Designing a nanobody against a cyanobacterial DUF2470 protein

The target is a DUF2470 domain-containing protein from Cyanophyceae: MSEPITTTISDRICKHMNEDHSEAIVLYAKVFGNTPEAETAQMINIDPEGMNLSVQIKGETIPIRVTFDHPLKDAEDAHHTLIDMVKQARKS

The starting nanobody, numbered sequentially like the target, is: QVQLQESGGGLVQAGGSLRLSCAASGNTDSIVGEGWYRQAPGKERELVAGITILGRIKYADSVKGRFTISRDNAKNTVYLQMNSLKPEDTAVYYCAVKILWFRPSGSESIYWGQGTQVTVSS

Predicted starting complex, target first:
Amino acid sequence: MSEPITTTISDRICKHMNEDHSEAIVLYAKVFGNTPEAETAQMINIDPEGMNLSVQIKGETIPIRVTFDHPLKDAEDAHHTLIDMVKQARKS
Amino acid sequence: QVQLQESGGGLVQAGGSLRLSCAASGNTDSIVGEGWYRQAPGKERELVAGITILGRIKYADSVKGRFTISRDNAKNTVYLQMNSLKPEDTAVYYCAVKILWFRPSGSESIYWGQGTQVTVSS
């Protein structure tokens, strides 16, 4: 079952990523957000064009926007895209 | 969907060394962390050493300075070099990997090996 990217879907994805996959969020900031000094990060929201991250560097928090390489169609596309970004980052 | 094959356990005298290996196969591209856990009889399984996708390493206090975790991404293999072994290190050692996963929810995000026995005689 696949749903459009509403606020509810965004909150669900962010909760999962923040609770279970925080190191992947840092990876996204480092590789796709061009922020190699990122130490910790939280996913604030996700929309069809990208995701907003809160990133910590030496005690400072900065907002980082990561754009996707395609507009996300729905929640399932968001899931696949986030997994594929880990895959891409592992190869680089 | 990830298969883990552990090796390197055995019997060793106190003060000795062992090197554990854990080879991963299957859907390894979504691995976001690897680790070694151990469980002695009558005790809970505990983290021994972990390494994240970012290369950040964590050790249990009881093994710091004696154990070293490392990873060979080309071989999809994680290692645990165990030096200065003590009788209290006796346990079954389990390799574990964490994957990025959205379905089924949460409970299937960690895959475990079958375990390898390490016995340290005094």
């Amino acid at each position: 079952m696949s749903e459009p990217i509403t606020t509810t879907i965004s909150d669900r994805i962010c909760k999962h990523m923040n609770e279970d996959h925080s190191e992947a969020i840092v990876l996204y900031a480092k590789v796709f957000g061009n922020t190699p000094e990122a130490e910790t990060a939280q996913m604030i929201n996700i929309d069809p064009e990208g995701m907003n991250l809160s990133v910590q560097i030496k005690g400072e928090t900065i907002p980082i926007r990561v754009t996707f390489d395609h507009p996300l169609k729905d929640a399932e596309d968001a899931h696949h895209t986030l997994i594929d970004m880990v895959k891409q980052a592992r190869k680089s | 969907q990830v298969q883990l094959q552990e090796s390197g356990g055995g019997l060793v005298q106190a003060g000795g060394s062992l090197r554990l290996s854990c080879a991963a196969s299957g859907n390894t591209d979504s691995i976001v962390g690897e680790g070694w856990y151990r469980q002695a009889p009558g005790k809970e399984r505990e983290l021994v050493a972990g390494i994240t996708i970012l290369g950040r390493i964590k050790y249990a206090d009881s093994v710091k300075g004696r154990f070293t975790i490392s990873r060979d991404n080309a071989k999809n293999t994680v290692y645990l070099q165990m030096n200065s072994l003590k009788p209290e290190d006796t346990a079954v050692y389990y390799c574990a990997v964490k994957i990025l996963w959205f379905r089924p929810s949460g409970s299937e995000s960690i895959y475990w090996g079958q375990g390898t026995q390490v016995t340290v005689s005094s």

Every structure and outcome here is computed, and none has been measured in an experiment.

What happens when the binder takes S30→W and F102→V? S30 in CDR1 grazes target I83 and V86, while F102 in CDR3 rests against the target's helical residues H16, M17, H79, L82 and I83.

Result: The variant is a poorer predicted binder, so the starting design remains the current lead. W30 meets target I83, and V102 touches I13, H79 and L82. Valine may be too small for this patch, though either mutation could be responsible.

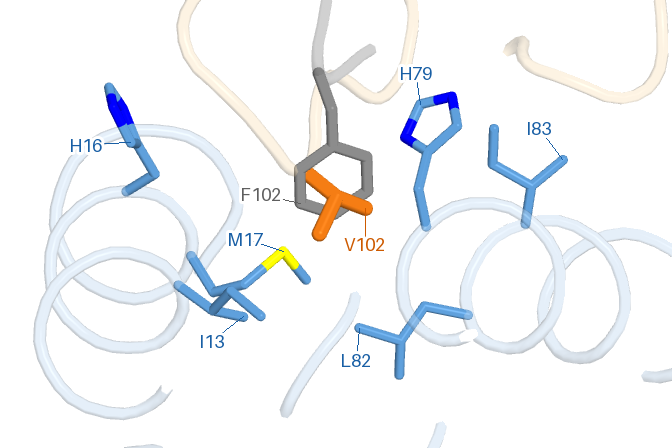
F102→V, old side chain gray and new orange, with target I13, H16, M17, H79, L82 and I83 in blue. In every panel, a dashed line is a polar contact in that particular model; the text counts only contacts that most of the models share.

What about a larger ring, F102→W, together with L54→M? L54 in CDR2 lies against target E23, V26, L27 and K30.

Result: The pair is predicted to weaken binding greatly and is dropped. W102 trades the phenylalanine's patch for target R12 and I13, and M54 keeps only target L27 and K30. Hydrogen bonds to target E23 and E39 also vanish. Tryptophan may be too bulky to seat there.

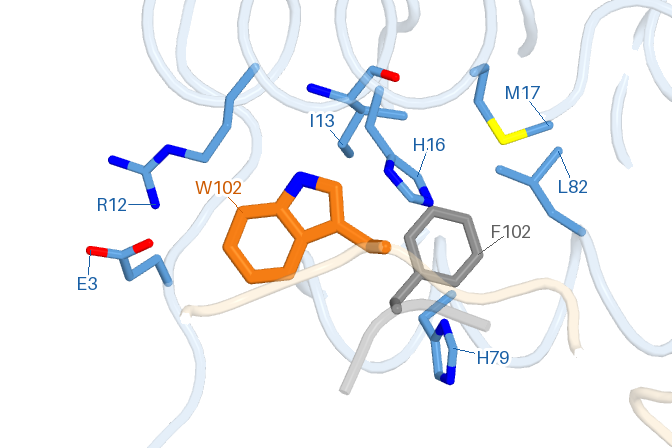
F102→W with target R12, I13, H16, M17, H79 and L82.

How does the binder fare with I53→L, L54→F, R56→Y and L100→P? Beside L54, I53 touches target E23, L27 and R90. R56 forms a salt bridge with target E23 and a hydrogen bond to the E39 backbone, and L100 covers target M17, H21 and I83.

Result: This is expected to be a far weaker binder and is discarded. It has no reliable placement on the target, so contacts cannot explain the loss.

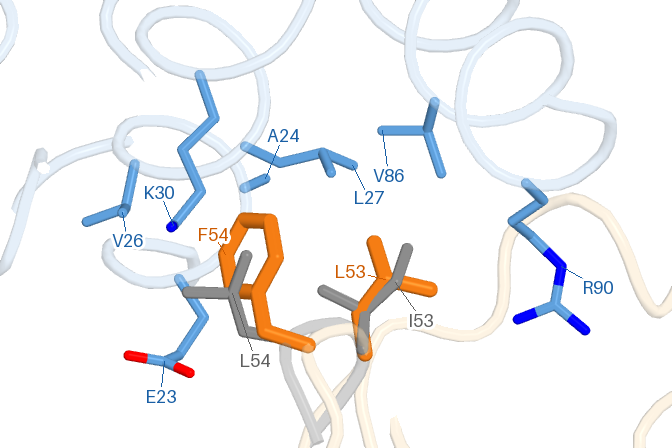
L54→F and I53→L, overlaid on the earlier pose, with target E23, V26, L27 and R90.

Suppose L54→M is paired with K98→S instead? In CDR3, K98 donates a hydrogen bond to the backbone of target D20.

Result: Predicted binding weakens sharply, and the current lead stands. Serine may be too short to reach D20, but the variant's position is too uncertain to tell.

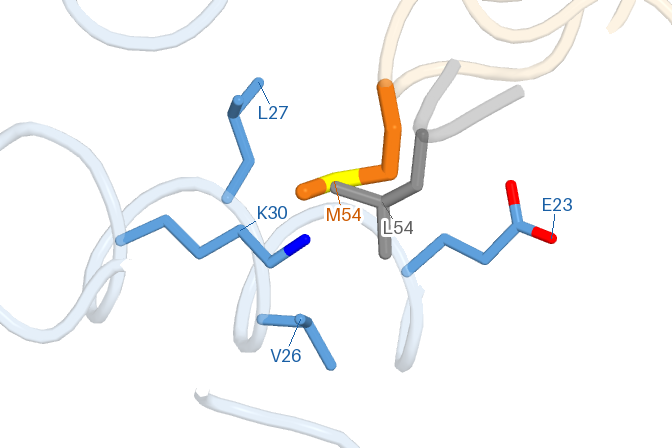
L54→M with target E23, V26, L27 and K30.

What do S30→F and R56→F do? They put rings in place of a light touch on target I83 and V86 and the polar links to target E23 and E39.

Result: They make a much poorer predicted binder and are not kept. No clear binding mode emerges. Phenylalanine cannot form a salt bridge, which is one plausible cost.

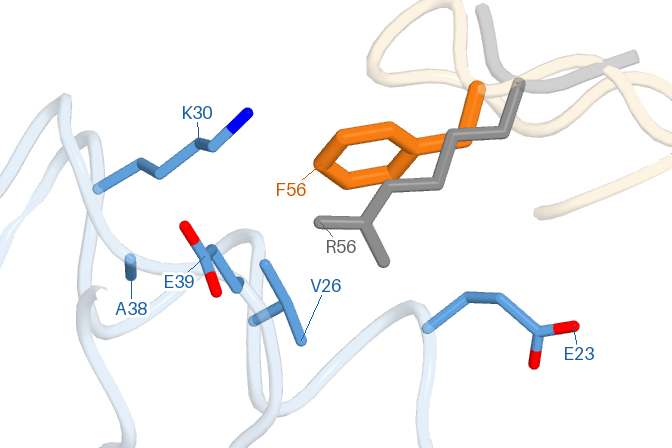
R56→F with target E23, V26, K30, A38 and E39.

What if all three loops change, through D29→H, L54→F, L100→Y and F102→M? D29 leans on target K87, while the others cover the hydrophobic surfaces around target L27 and M17.

Result: The set is predicted to weaken binding severely and is rejected. Without a dependable model of the complex, no single mutation can be blamed.

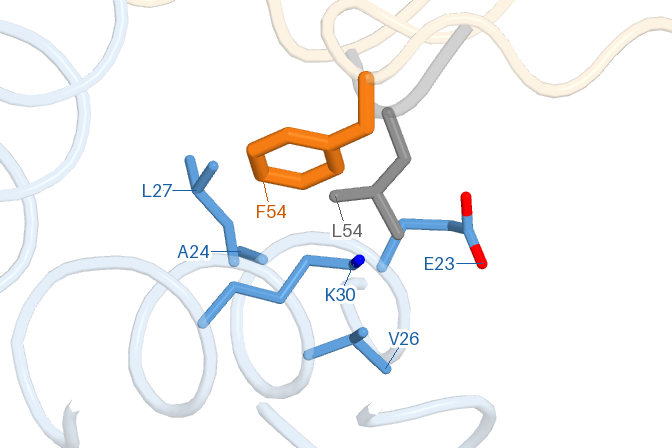
L54→F, overlaid on the earlier pose, with target E23, A24, V26, L27 and K30.

How about D29→E and T52→V? D29 contacts target K87, and T52 in CDR2 hydrogen-bonds to target E23.

Result: The variant is expected to be a far weaker binder and is set aside. E29 still touches K87 and V52 still touches E23, but the hydrogen bond is gone, and new links to target R90 do not compensate. Valine resembles threonine in shape, so the missing hydroxyl is a likely cause.

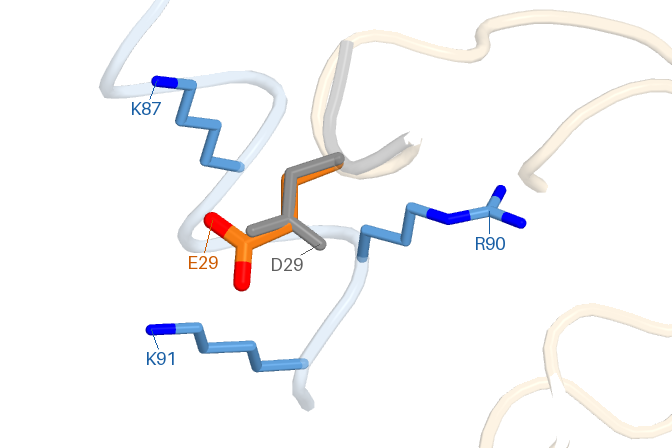
D29→E with target K87, R90 and K91.

And T52→S with W101→K? T52 bonds to target E23 through its side chain, whereas W101 bonds to target H16 through its backbone.

Result: This is a better predicted binder and becomes the current lead. Both hydrogen bonds survive, since serine keeps a hydroxyl and lysine offers the same backbone. The unchanged contacts do not explain the gain.

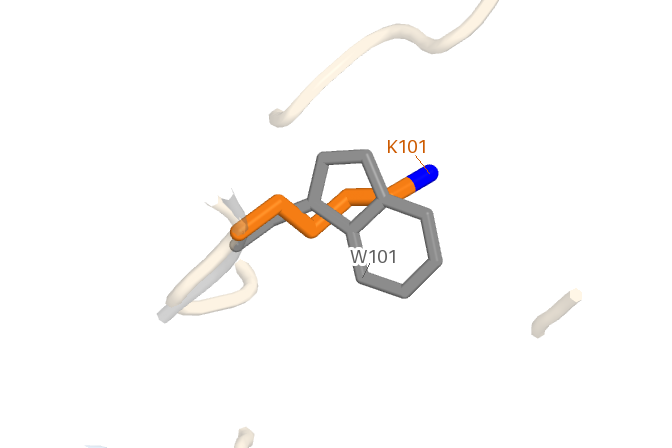
W101→K, with no target residue near enough to draw.

What follows from L54→Y, R56→F, K98→R and K101→R? L54 and R56 sit around target E23, while K98 and K101 hydrogen-bond to target D20 and H16, respectively.

Result: Binding is predicted to weaken greatly, and the current lead is retained. The variant cannot be placed with confidence. As in the earlier round with R56→F, losing the charge facing E23 may contribute.

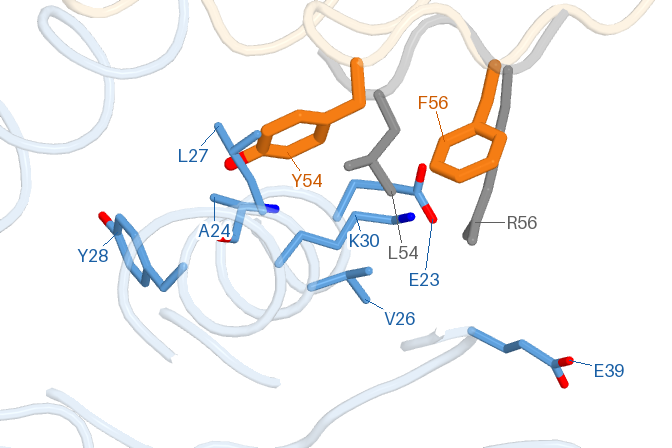
L54→Y and R56→F, overlaid on the earlier pose, with target E23, V26, L27, K30 and E39.

What comes of replacing two leucines, with L54→I and L100→S? L54 spans target E23, V26, L27 and K30, and L100 spans target M17, H21 and I83.

Result: A much poorer predicted binder emerges and is dropped. I54 loses target K30, and S100 makes only a hydrogen bond to target H21. The nanobody shifts, giving up CDR1 contacts with target V86 and R90. A small polar residue probably cannot replace leucine as a hydrophobic anchor.

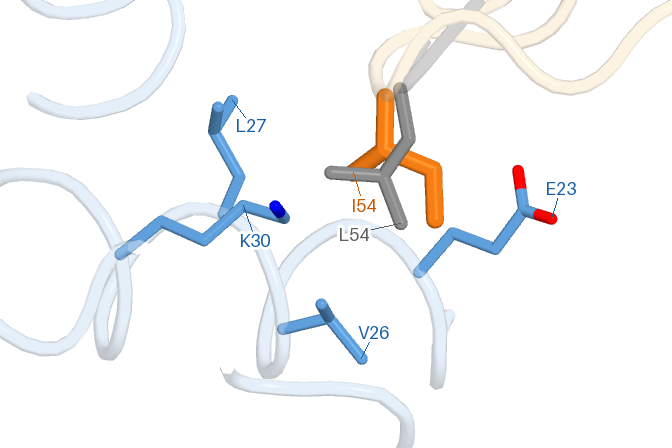
L54→I with target E23, V26, L27 and K30.

Where do D29→L, L100→I and F102→Y take the design? D29 now forms a salt bridge with target K87, and L100 and F102 share the surface around target M17 and I83.

Result: They are predicted to weaken binding sharply, and none is kept. The bound arrangement is uncertain, so a lost charge pair and a poorer CDR3 fit are only possibilities.

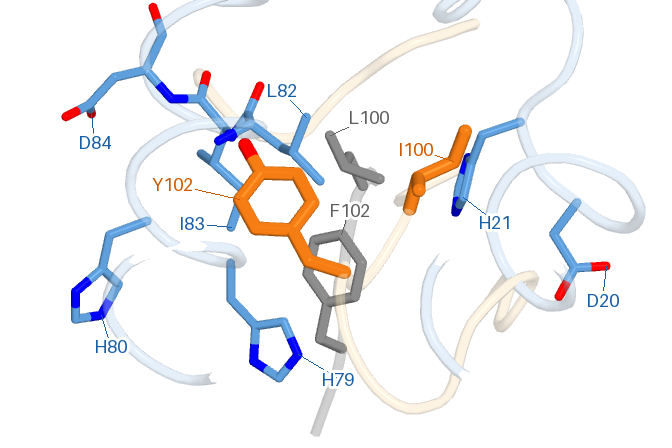
F102→Y and L100→I, overlaid on the earlier pose, with target D20, H21, H79, L82 and I83.

What is the effect of S30→A, I53→L and R103→L? S30 skims target I83 and V86, I53 contacts target E23, L27, V86 and R90, and R103 has no consistent partner.

Result: The trio is predicted to strengthen binding and is carried forward. A30 settles against I83 and V86. L53 adds target A24 while leaving R90, and the backbones of L53 and L54 now hydrogen-bond to E23. This closer fit may outweigh the lost bond between binder I31 and target R90.

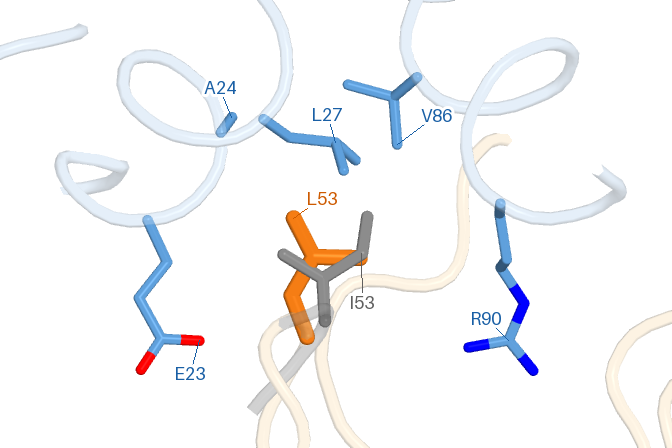
I53→L with target E23, A24, L27, V86 and R90.

How do G55→D, K58→N, F102→I and I110→V compare with the current lead? Of the old residues only F102 steadily touches the target, at H16, M17, H79, L82 and I83.

Result: The variant is expected to be a stronger binder and becomes the current lead. I102 keeps target M17, H79 and L82 and exchanges H16 and I83 for I13 and A78. Hydrogen bonds from binder I31 to target R90 and binder K98 to target D20 return. Isoleucine may fit between these helices better, though this round does not isolate it.

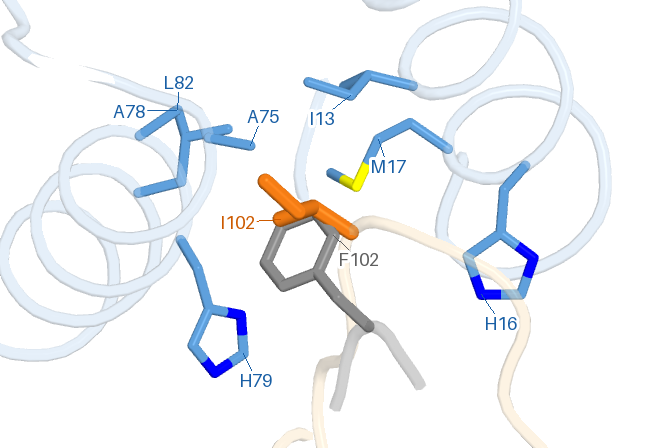
F102→I with target I13, H16, M17, A78, H79 and L82.

What if the charges are rearranged by I31→R, S52→R, R56→V and K101→H? The I31 backbone bonds to target R90, S52 and R56 engage target E23, and the K101 backbone bonds to target H16 and H21.

Result: This is a poorer predicted binder and is not adopted. R31 and H101 keep the backbone bonds, and R52 takes over the salt bridge as V56 falls out of contact. However, binder L54 loses its hydrogen bond to E23, and R31 brings positive charge close to R90. Either could account for the decline.

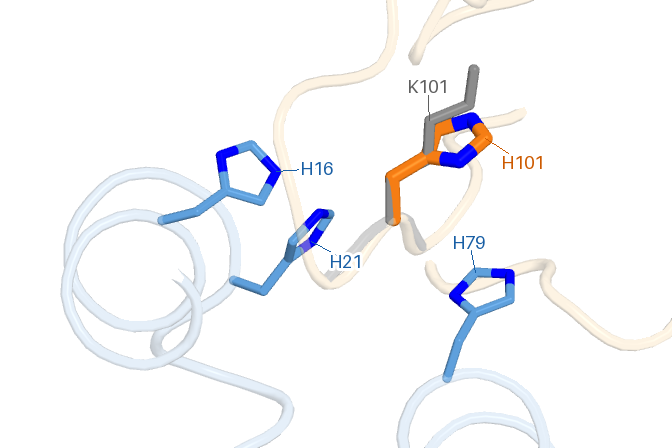
K101→H with target H16, H21 and H79.

How do A30→K, L54→Y, R56→L and L100→G fare? A30 and L100 both touch target I83, L100 also meets target M17 and H21, and L54 and R56 hold target E23.

Result: The variant is expected to be a far weaker binder, leaving the current lead in place. Its position on the target is unresolved, although removing both a hydrophobic anchor and a salt bridge is plausibly costly.

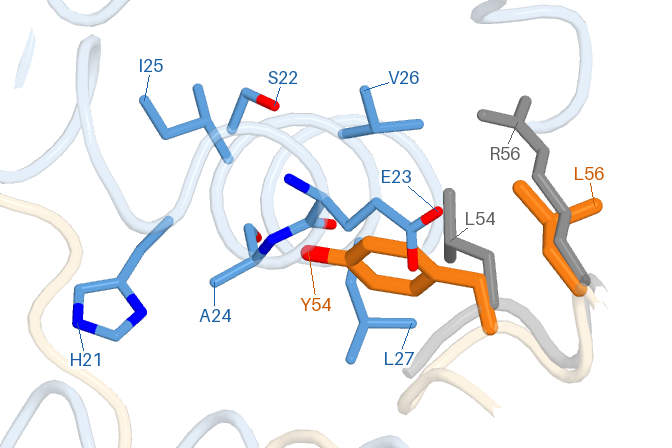
L54→Y and R56→L, overlaid on the earlier pose, with target E23, A24, V26 and L27.

What about I31→N and P104→H? I31 bonds to target R90 through its backbone, and P104 in CDR3 rests on target H16.

Result: The pair is predicted to weaken binding and is dropped. N31 keeps the bond, but H104 only brushes target H16 and D20. Proline's packing or rigidity may be worth more than the new backbone bond from binder G106 to target D20.

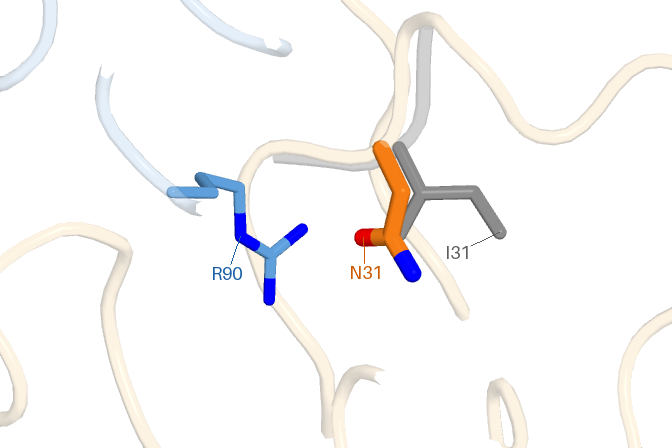
I31→N with target R90.

The best design overall carries S30→A, T52→S, I53→L, G55→D, K58→N, W101→K, F102→I, R103→L and I110→V. It is a far better predicted binder than the start, with a confidently modelled interface: QVQLQESGGGLVQAGGSLRLSCAASGNTDAIVGEGWYRQAPGKERELVAGISLLDRINYADSVKGRFTISRDNAKNTVYLQMNSLKPEDTAVYYCAVKILKILPSGSESVYWGQGTQVTVSS

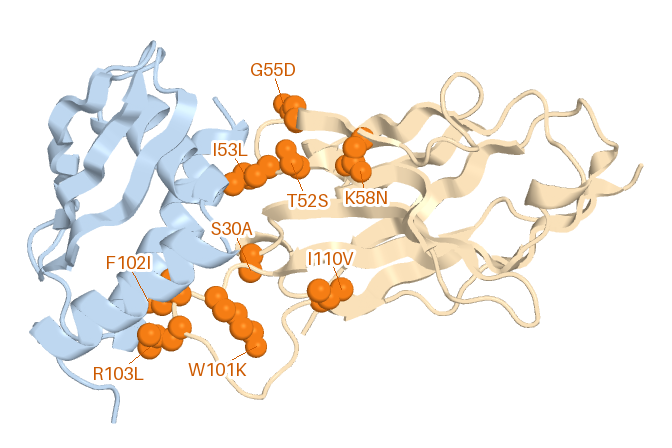
The final complex, with the target pale blue, the binder pale orange and side chains that differ from the start as orange spheres.

The predictions favor a binder that covers the target's helices with medium-sized hydrophobic side chains and supplies polar partners for the charges nearby. Because mutations always come in groups, preferences at single positions are inferences.

In CDR3, they favor L100 against target M17, H21 and I83, and I102 against target I13, M17, A78, H79 and L82. Binder K98 reaches the target's D20 backbone, and L103 and P104 cover target R12, I13 and H16. Binder position 101 works through its backbone and needs no large ring.

In CDR2, they favor surrounding target E23 with a small hydroxyl at 52, arginine at 56 and the backbones of leucines 53 and 54, whose side chains cover target L27. In CDR1, they favor a small A30 against target I83, acidic D29 and E34 facing target K87 and R90, and a backbone bond from I31 to R90.

The predictions disfavor designs that replace L54, R56 or L100, remove the hydroxyl at 52, put bulky residues at 30, enlarge the ring at 102, or add positive charge beside target R90.